A tryptophan-centred site on a DUF2199 domain: working through the edits

The residue to look at first here is a tryptophan on a strand in the middle of the site, with greasy neighbours on one side and charged ones on the other. The target is a DUF2199 domain-containing protein from Alphaproteobacteria, and the binder is a small helical protein. Every structure and every outcome below is computed, not measured, so read each binding effect as a prediction.

Target sequence: MPMSFICSTCGQTHEGFPALAFKAPAPWDWASEEERAANWKLQSDFCRFKDTDFYVRAVLALPIIGSDQTLEFGVWSTLSRTNFDRYWDSFEDDDQSKLGPMFGWFSNALPGYPETMGLKCQVLPQDHRQRPEVELEPTDHPLAIHQREGITLDEAAEYYHAHVAG
Starting binder: MTQDEFDYLFEWLKPQYFIMKHKGKVPKETLEEMISAAEILIKVLKARPKTEPNMAYLEVVQDELAVLLAERAK

Here is the predicted structure of the unmutated complex.
Amino acid sequence: MPMSFICSTCGQTHEGFPALAFKAPAPWDWASEEERAANWKLQSDFCRFKDTDFYVRAVLALPIIGSDQTLEFGVWSTLSRTNFDRYWDSFEDDDQSKLGPMFGWFSNALPGYPETMGLKCQVLPQDHRQRPEVELEPTDHPLAIHQREGITLDEAAEYYHAHVAG
Amino acid sequence: MTQDEFDYLFEWLKPQYFIMKHKGKVPKETLEEMISAAEILIKVLKARPKTEPNMAYLEVVQDELAVLLAERAK
């Protein structure tokens, strides 16, 4: 059961942090409407650029220190053509965890961090028809450190309000 | 070059390329690495069979190289 807390940023009571979601990989966001129409195809869980670049929707979870809760992001990662096809062909299966880890390049630019676009990661398909998880390569990048070591509740609240409040 | 090595290089190049286009600039050293990567990928693709996937990859990387060379010339 998620615990309630009084947010140090807004003063209101929260019952955890709803998922924060990017609707598309950053290259799609950066493209013009004309380029999107000509060269991109975006769906809820899949995205492609022409017939050469492939992206999947996944979850990046940052553990919150001293809690069972996480700050979660709906994010995108590349996959190779081969791994994209494996995931695509299995998408309606109940258990995709048997696909195993898939190498990818993190494909969103998270505000408040140094450049995150292009970080190495593993995309981990899940069971029970859940979206894959993302595990960043354990480097010195602050986002990778936060995923590995966690963030404080105050840091999570501040990030959530900055992202939502704009 | 193995398919895994090809995928790695192609997939590494793409985020750098999109960041450059979005930000309008890239460090000189990174630009040279991107040009080198594009040239390697084109050489490999030209040696492969002319299947529809291979030709699609070749077209994309050739277009990227043209943009990169124009950027270097500035």

That tryptophan is the target's W105. In the starting model, Y8, E11 and W12 from the binder's helix 1 all pack on it. Further along the same helix, P15 sits on the target's M117 and G118, while F18, I19 and H22 meet W30. K14 forms a salt bridge with D53, and K23 forms one with E115. Helix 3 adds Y57, on T52 and R81, and V60, on T52. Helix 2 stays away from the target. Each trial edits the working design, meaning the best version so far.

Trial 1. The edits are I19R/A56S. I19, on helix 1, packs on the target's W30, E115 and M117; A56, on helix 3, only grazes T52. I19R/A56S appears to impair binding to the target, a plain predicted loss, so the working design is unchanged. R19 finds no steady contact, S56 hydrogen-bonds to the target's N83, the binder shifts in its pose, and K23 loses its salt bridge with E115. Swapping a greasy side chain for a charged one beside W30 and M117 probably hurts, though the trial can't separate the two edits.

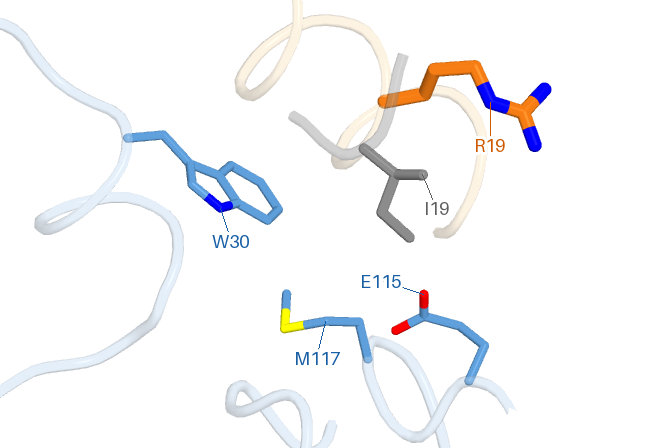
Close-up of I19R, with the old side chain in gray, the new one in orange and the target's W30, E115 and M117 in blue. Throughout, dashed lines are the polar contacts of just the one model drawn; some don't hold up in repeat predictions, and the text doesn't count them.

Trial 2. Next come W12F/K14R, both on helix 1. W12 packs on the target's W105, and K14 packs on D53 and pairs with its charge. Looking at W12F/K14R, the predicted binding verdict is strongly unfavorable, and neither edit is kept. F12 still packs on W105 and R14 keeps the salt bridge; the one listed loss is F10's contact with D53. Phenylalanine is a smaller aromatic than tryptophan and may cover W105 less well, but the contacts don't account for so large a drop, and the edits weren't tried apart.

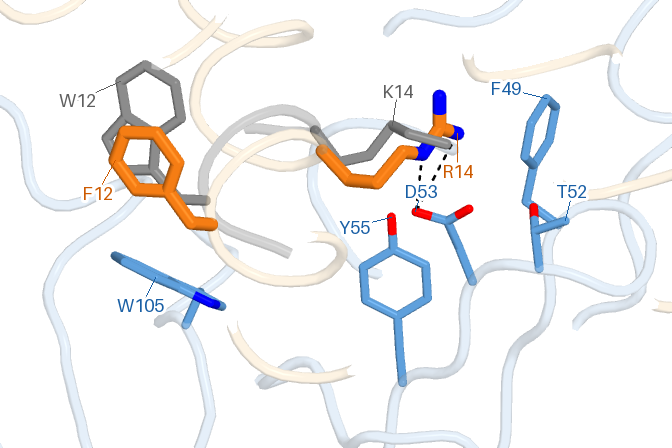
Close-up of W12F and K14R, with the target's F49, T52, D53, Y55 and W105.

Trial 3. E29K/I40T changes two helix 2 residues, neither of which has a steady contact with the target. One edit reverses a charge; the other replaces a greasy side chain with a small polar one. Carrying E29K/I40T, the complex with the target is predicted to be more stable than the working design, by a plain margin, so both edits are carried forward. K29 and T40 don't touch the target either. The contacts give no reason for the gain, and nothing here says which edit matters.

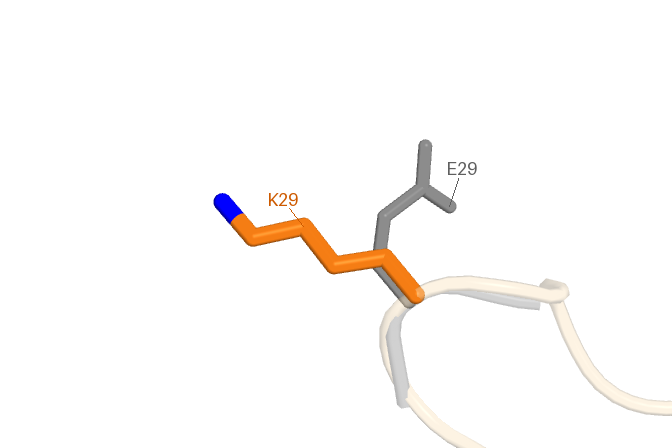
Close-up of E29K, where no target residue is close enough to be drawn.

Trial 4. Here the edits are F18K/V60S. F18 packs on the target's P27 and W30, and V60, on helix 3, packs on F49 and T52. F18K/V60S appears to impair binding to the target, and the predicted loss is large; the working design stays put. K18 reaches P27 and W40 and forms a salt bridge with D53, while S60 hardly meets T52. E11 gains a hydrogen bond to the backbone of S80 but leaves W105, and F10 leaves D53. A new charge pair evidently doesn't compensate in the model, perhaps because both edits remove greasy surface from a largely aromatic pocket.

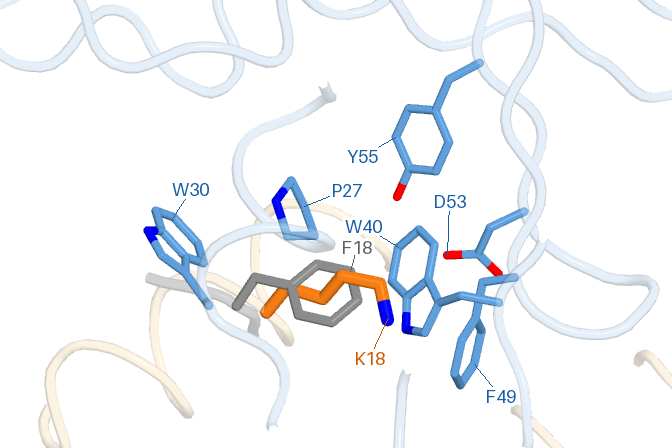
Close-up of F18K, with the target's P27, W30, W40, F49, D53 and Y55.

Trial 5. Y8R/H22V alters both ends of the helix 1 contact surface. Y8 packs on the target's F103, W105 and K120 and hydrogen-bonds to K120; H22 packs on W30. Looking at Y8R/H22V, the predicted binding verdict is strongly unfavorable, and the pair is dropped. The model doesn't settle on a reliable placement, so new contacts can't be read for either residue. One plausible factor is that R8 would bring a positive charge towards K120, which is also positive, but H22V may contribute too.

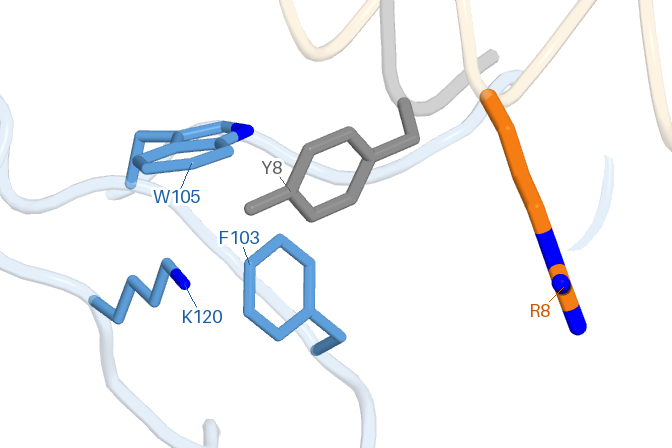
Close-up of Y8R, with the target's F103, W105 and K120.

Trial 6. P15K is a single edit on helix 1, at a proline that packs on the target's M117 and G118. Carrying P15K, the complex with the target is predicted to be far less stable than the working design, which therefore keeps its proline. K15 packs on W105 and G118 but gives up M117, F10 loses D53, and I19 loses E115. The likely problem is a charged group placed against the greasy surface of W105 and M117.

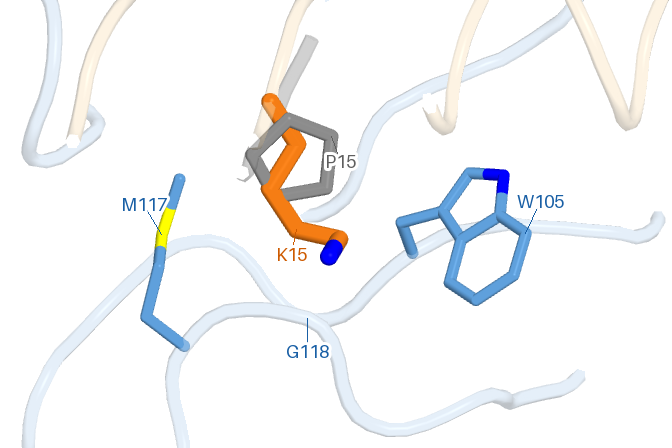
Close-up of P15K, with the target's W105, M117 and G118.

Trial 7. H22L replaces the histidine that packs on the target's W30 with a purely greasy side chain. H22L appears to impair binding to the target, again with a large predicted loss, and H22 stays. L22 still packs on W30 and D7 picks up S80, but I19 no longer packs on W30. Losing that neighbouring contact may be part of the story, yet it looks too small to explain the whole drop.

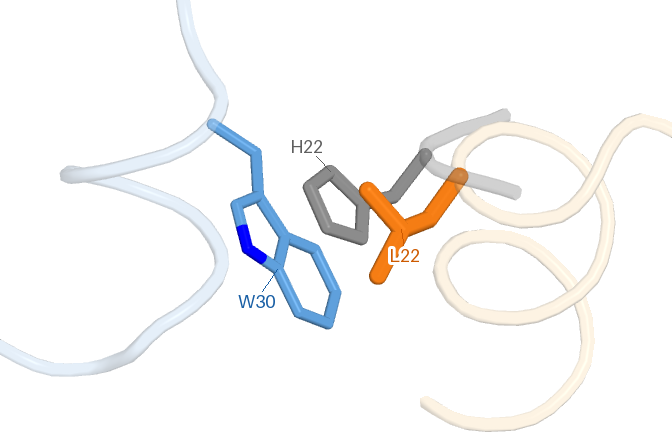
Close-up of H22L, with the target's W30.

Trial 8. P15I returns to the proline on the target's M117 and G118, this time with a branched greasy side chain. Looking at P15I, the predicted binding verdict is favorable, a plain gain, and I15 joins the working design alongside K29 and T40. I15 packs on W105 and M117, and E11 now hydrogen-bonds to W105. I19 loses E115 and V60 loses F49. An uncharged, greasy side chain probably suits this patch between W105 and M117.

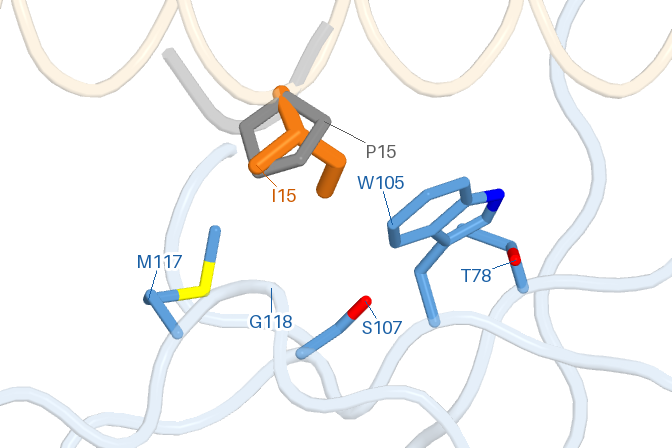
Close-up of P15I, with the target's T78, W105, S107, M117 and G118.

Trial 9. The edits are F18V/V60E. In the current model F18 packs on the target's P27, W30, W40 and F49, and V60 packs on T52. Carrying F18V/V60E, the complex with the target is predicted to be about as stable as the working design, so nothing is carried forward. V18 keeps P27 and W30 but loses W40 and F49. E60 packs on F49 and T52 and forms a salt bridge with the target's K50. That opposite-charge pair may offset the smaller side chain at 18, though the trial can't show it.

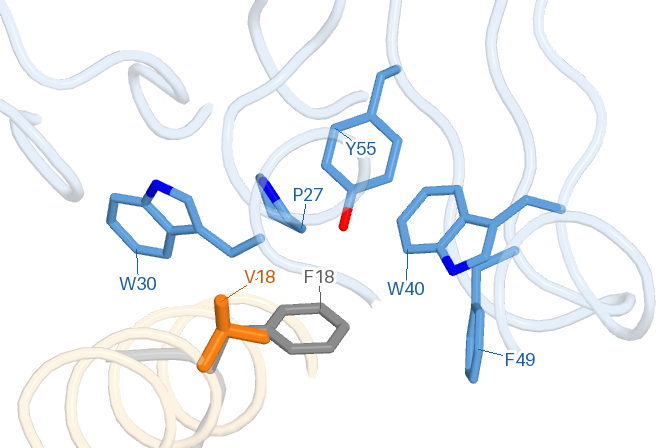
Close-up of F18V, with the target's P27, W30, W40, F49 and Y55.

Trial 10. F10L trades an aromatic side chain, packed on the target's T52 and D53, for a smaller greasy one. F10L appears to have no real effect on predicted binding to the target, and F10 remains. L10 has no steady contact. Meanwhile E11 exchanges its hydrogen bond to W105 for bonds to T78 and the backbone of S80, and K14 packs on F49. Those replacements may cover for the lost ring.

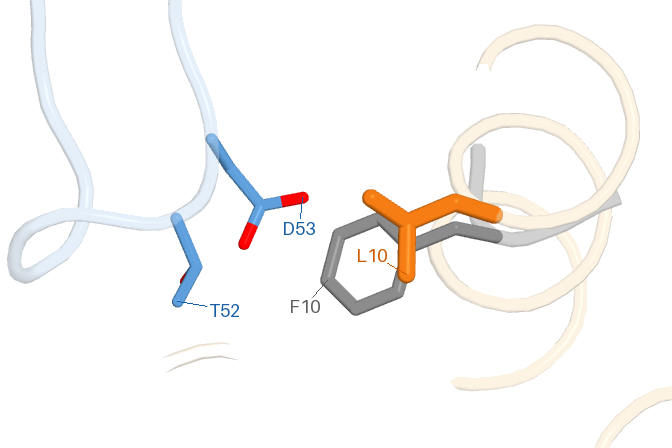
Close-up of F10L, with the target's T52 and D53.

Trial 11. D7M/E11Y removes two negative charges from helix 1. D7 packs on the target's S80; E11 packs on W105 and hydrogen-bonds to it. Looking at D7M/E11Y, the predicted binding verdict is unfavorable, by a plain margin, and both acids stay. M7 still meets S80, and Y11 packs on D53, T78, L79 and W105 and hydrogen-bonds to the backbone of F54 and L79. Elsewhere, I19 loses W30 and Y57 loses R81. The bulkier tyrosine may gain its contacts at its neighbours' expense, but the two edits remain tangled.

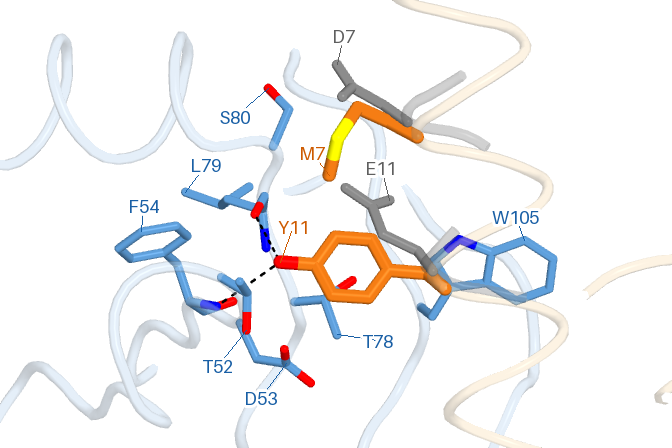
Close-up of D7M and E11Y, with the target's T52, D53, F54, T78, L79, S80 and W105.

Trial 12. H22K puts a long, positively charged side chain where histidine packs on the target's W30. Carrying H22K, the complex with the target is predicted to be about as stable as the working design, which keeps H22. K22 also packs on W30. Since leucine made that same contact in trial 7 and fared far worse, a polar group may matter here as much as the contact does, although that comparison was made in an earlier background.

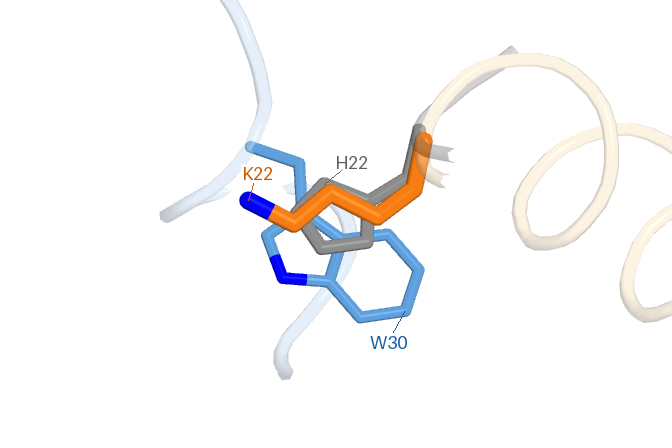
Close-up of H22K, with the target's W30.

Trial 13. K14T shortens the lysine that packs on the target's D53 and forms a salt bridge with it. K14T appears to have no real effect on predicted binding to the target, so K14 is retained. T14 still packs on D53 but carries no charge to pair with it. The salt bridge probably adds little overall in this model.

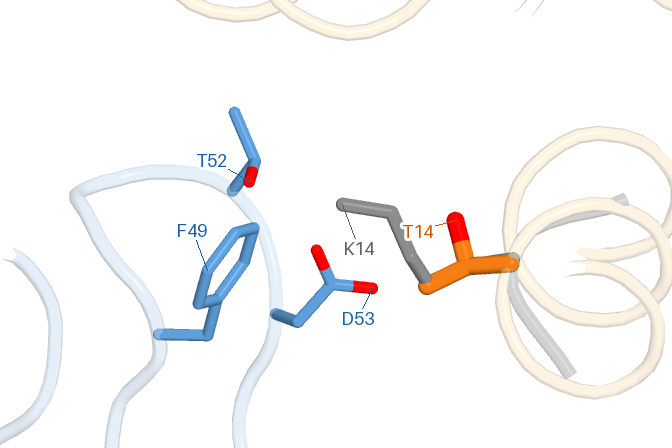
Close-up of K14T, with the target's F49, T52 and D53.

Trial 14. Y57E is on helix 3, where the tyrosine packs on the target's T52 and R81 and hydrogen-bonds to R81. Looking at Y57E, the predicted binding verdict is neutral, and Y57 stays. E57 keeps T52 and forms a salt bridge with R81, while F10 loses D53 and E11 moves its hydrogen bonding from W105 to T78 and the backbone of S80. Opposite charges probably make up for the missing aromatic ring.

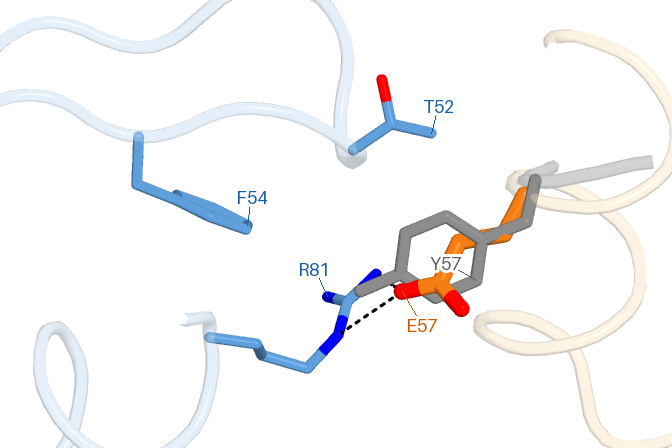
Close-up of Y57E, with the target's T52, F54 and R81.

Trial 15. D7S swaps an acid that packs on the target's S80 for a small neutral residue. Carrying D7S, the complex with the target is predicted to be about as stable as the working design, and D7 is kept. S7 only brushes S80. The aspartate's charge has no listed partner on the target, so losing it probably costs little.

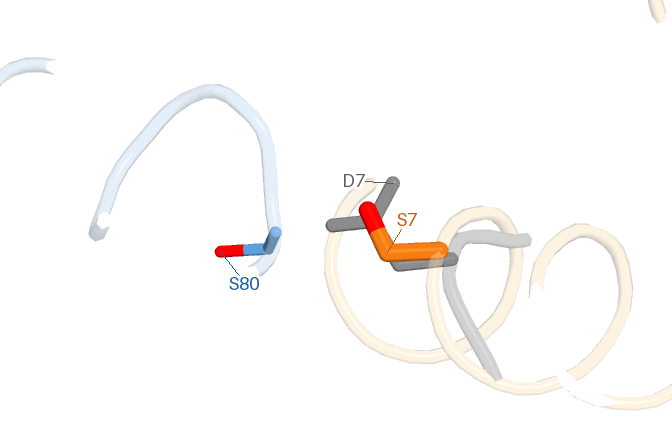
Close-up of D7S, with the target's S80.

Trial 16. Y8M/F18L replaces two aromatics on helix 1. Y8 packs on the target's F103, W105 and K120, with a hydrogen bond to K120; F18 packs on P27, W30, W40 and F49. Y8M/F18L appears to impair binding to the target, a plain predicted loss, and both aromatics stay. M8 keeps only F103, and L18 keeps only P27 and W30. I15 also loses W105. Methionine has neither tyrosine's ring nor its hydroxyl, which may explain part of the drop, but L18 could share the blame.

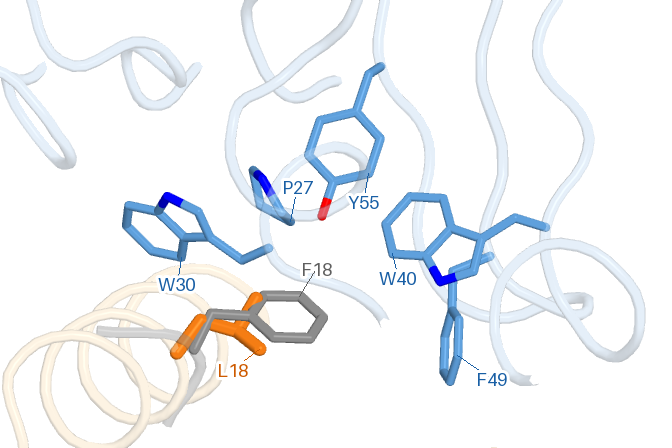
Close-up of F18L, with the target's P27, W30, W40, F49 and Y55.

Trial 17. I15M tests a longer, more flexible greasy side chain where I15 packs on the target's W105 and M117. Looking at I15M, the predicted binding verdict is neutral, so I15 stays. M15 touches W105, S107, M117 and G118, while Y57 loses its packing on R81. The wider reach and that loss may roughly cancel.

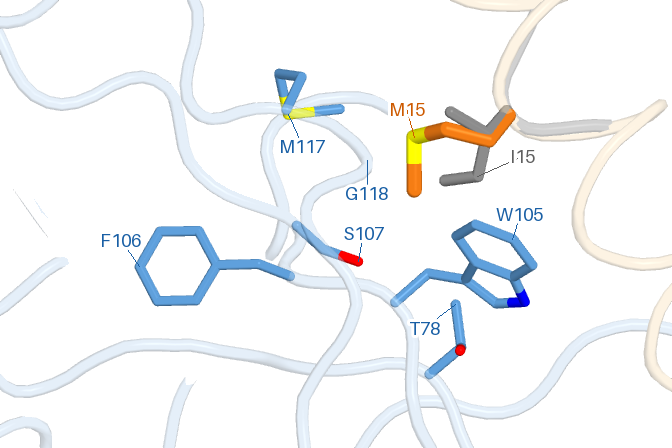
Close-up of I15M, with the target's T78, W105, F106, S107, M117 and G118.

Trial 18. I15V trims the same side chain, again starting from contacts with the target's W105 and M117. Carrying I15V, the complex with the target is predicted to be about as stable as the working design, and I15 is retained. V15 packs on W105 alone. Valine is still greasy and uncharged, which is probably what this position mainly needs.

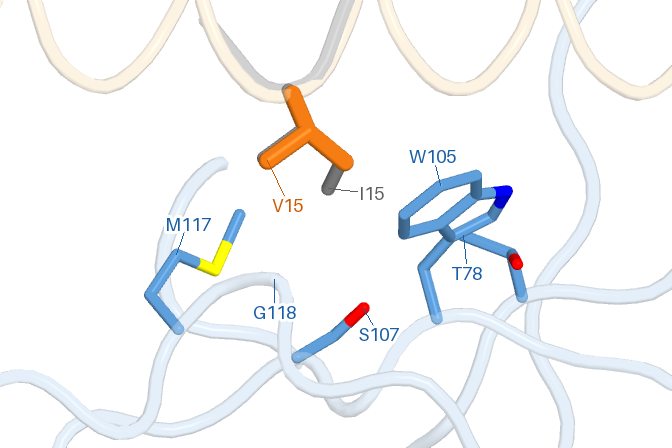
Close-up of I15V, with the target's T78, W105, S107, M117 and G118.

The best design overall is therefore the one carrying E29K, I40T and P15I. It is predicted to bind better than the starting binder, through a confidently modelled interface.

Final binder: MTQDEFDYLFEWLKIQYFIMKHKGKVPKKTLEEMISAAETLIKVLKARPKTEPNMAYLEVVQDELAVLLAERAK

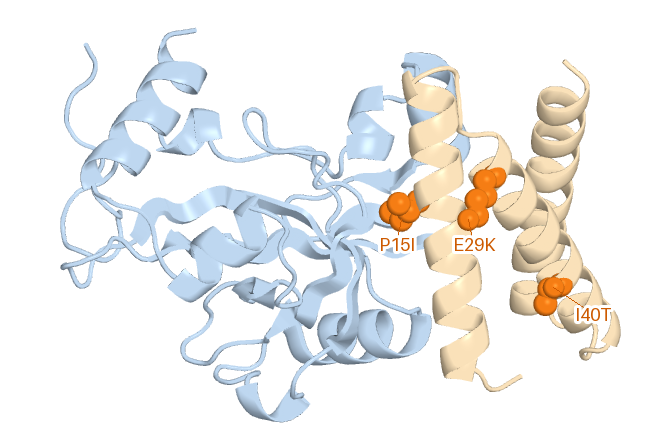
The whole final complex, with the target in pale blue, the binder in pale orange and the side chains that differ from the start as orange spheres.

So what does this target want from a binder? The predictions favor one helix laid across W105 and W30, with a second helix touching T52 and R81. Position 15 gives the clearest lesson: isoleucine beats proline, methionine and valine roughly match isoleucine, and lysine does badly, so use an uncharged, greasy side chain against W105 and M117.

Position 22, facing W30, accepts histidine or lysine but not leucine; keep it polar. Tyrosine is the safest choice at 8, by F103, W105 and K120, since arginine and methionine both came with losses, each alongside another edit. The same caution applies to tryptophan at 12, glutamate at 11 and isoleucine at 19: their replacements fared worse, but never alone. At 18, phenylalanine fills the pocket around P27, W30, W40 and F49 most fully. Lysine and leucine there came with losses, while valine held level beside V60E, so a greasy side chain is sensible and a large aromatic may not be essential.

Other positions leave room. Leucine is tolerated at 10, serine at 7, threonine at 14, and glutamate at 57, where it can pair with R81. The E29K/I40T gain is a reminder that residues away from the interface can shift a prediction for reasons the contacts don't show. Above all, avoid placing positive charge against the greasy surface around W105 and M117, and don't assume that a new salt bridge or a longer set of contacts means better predicted binding.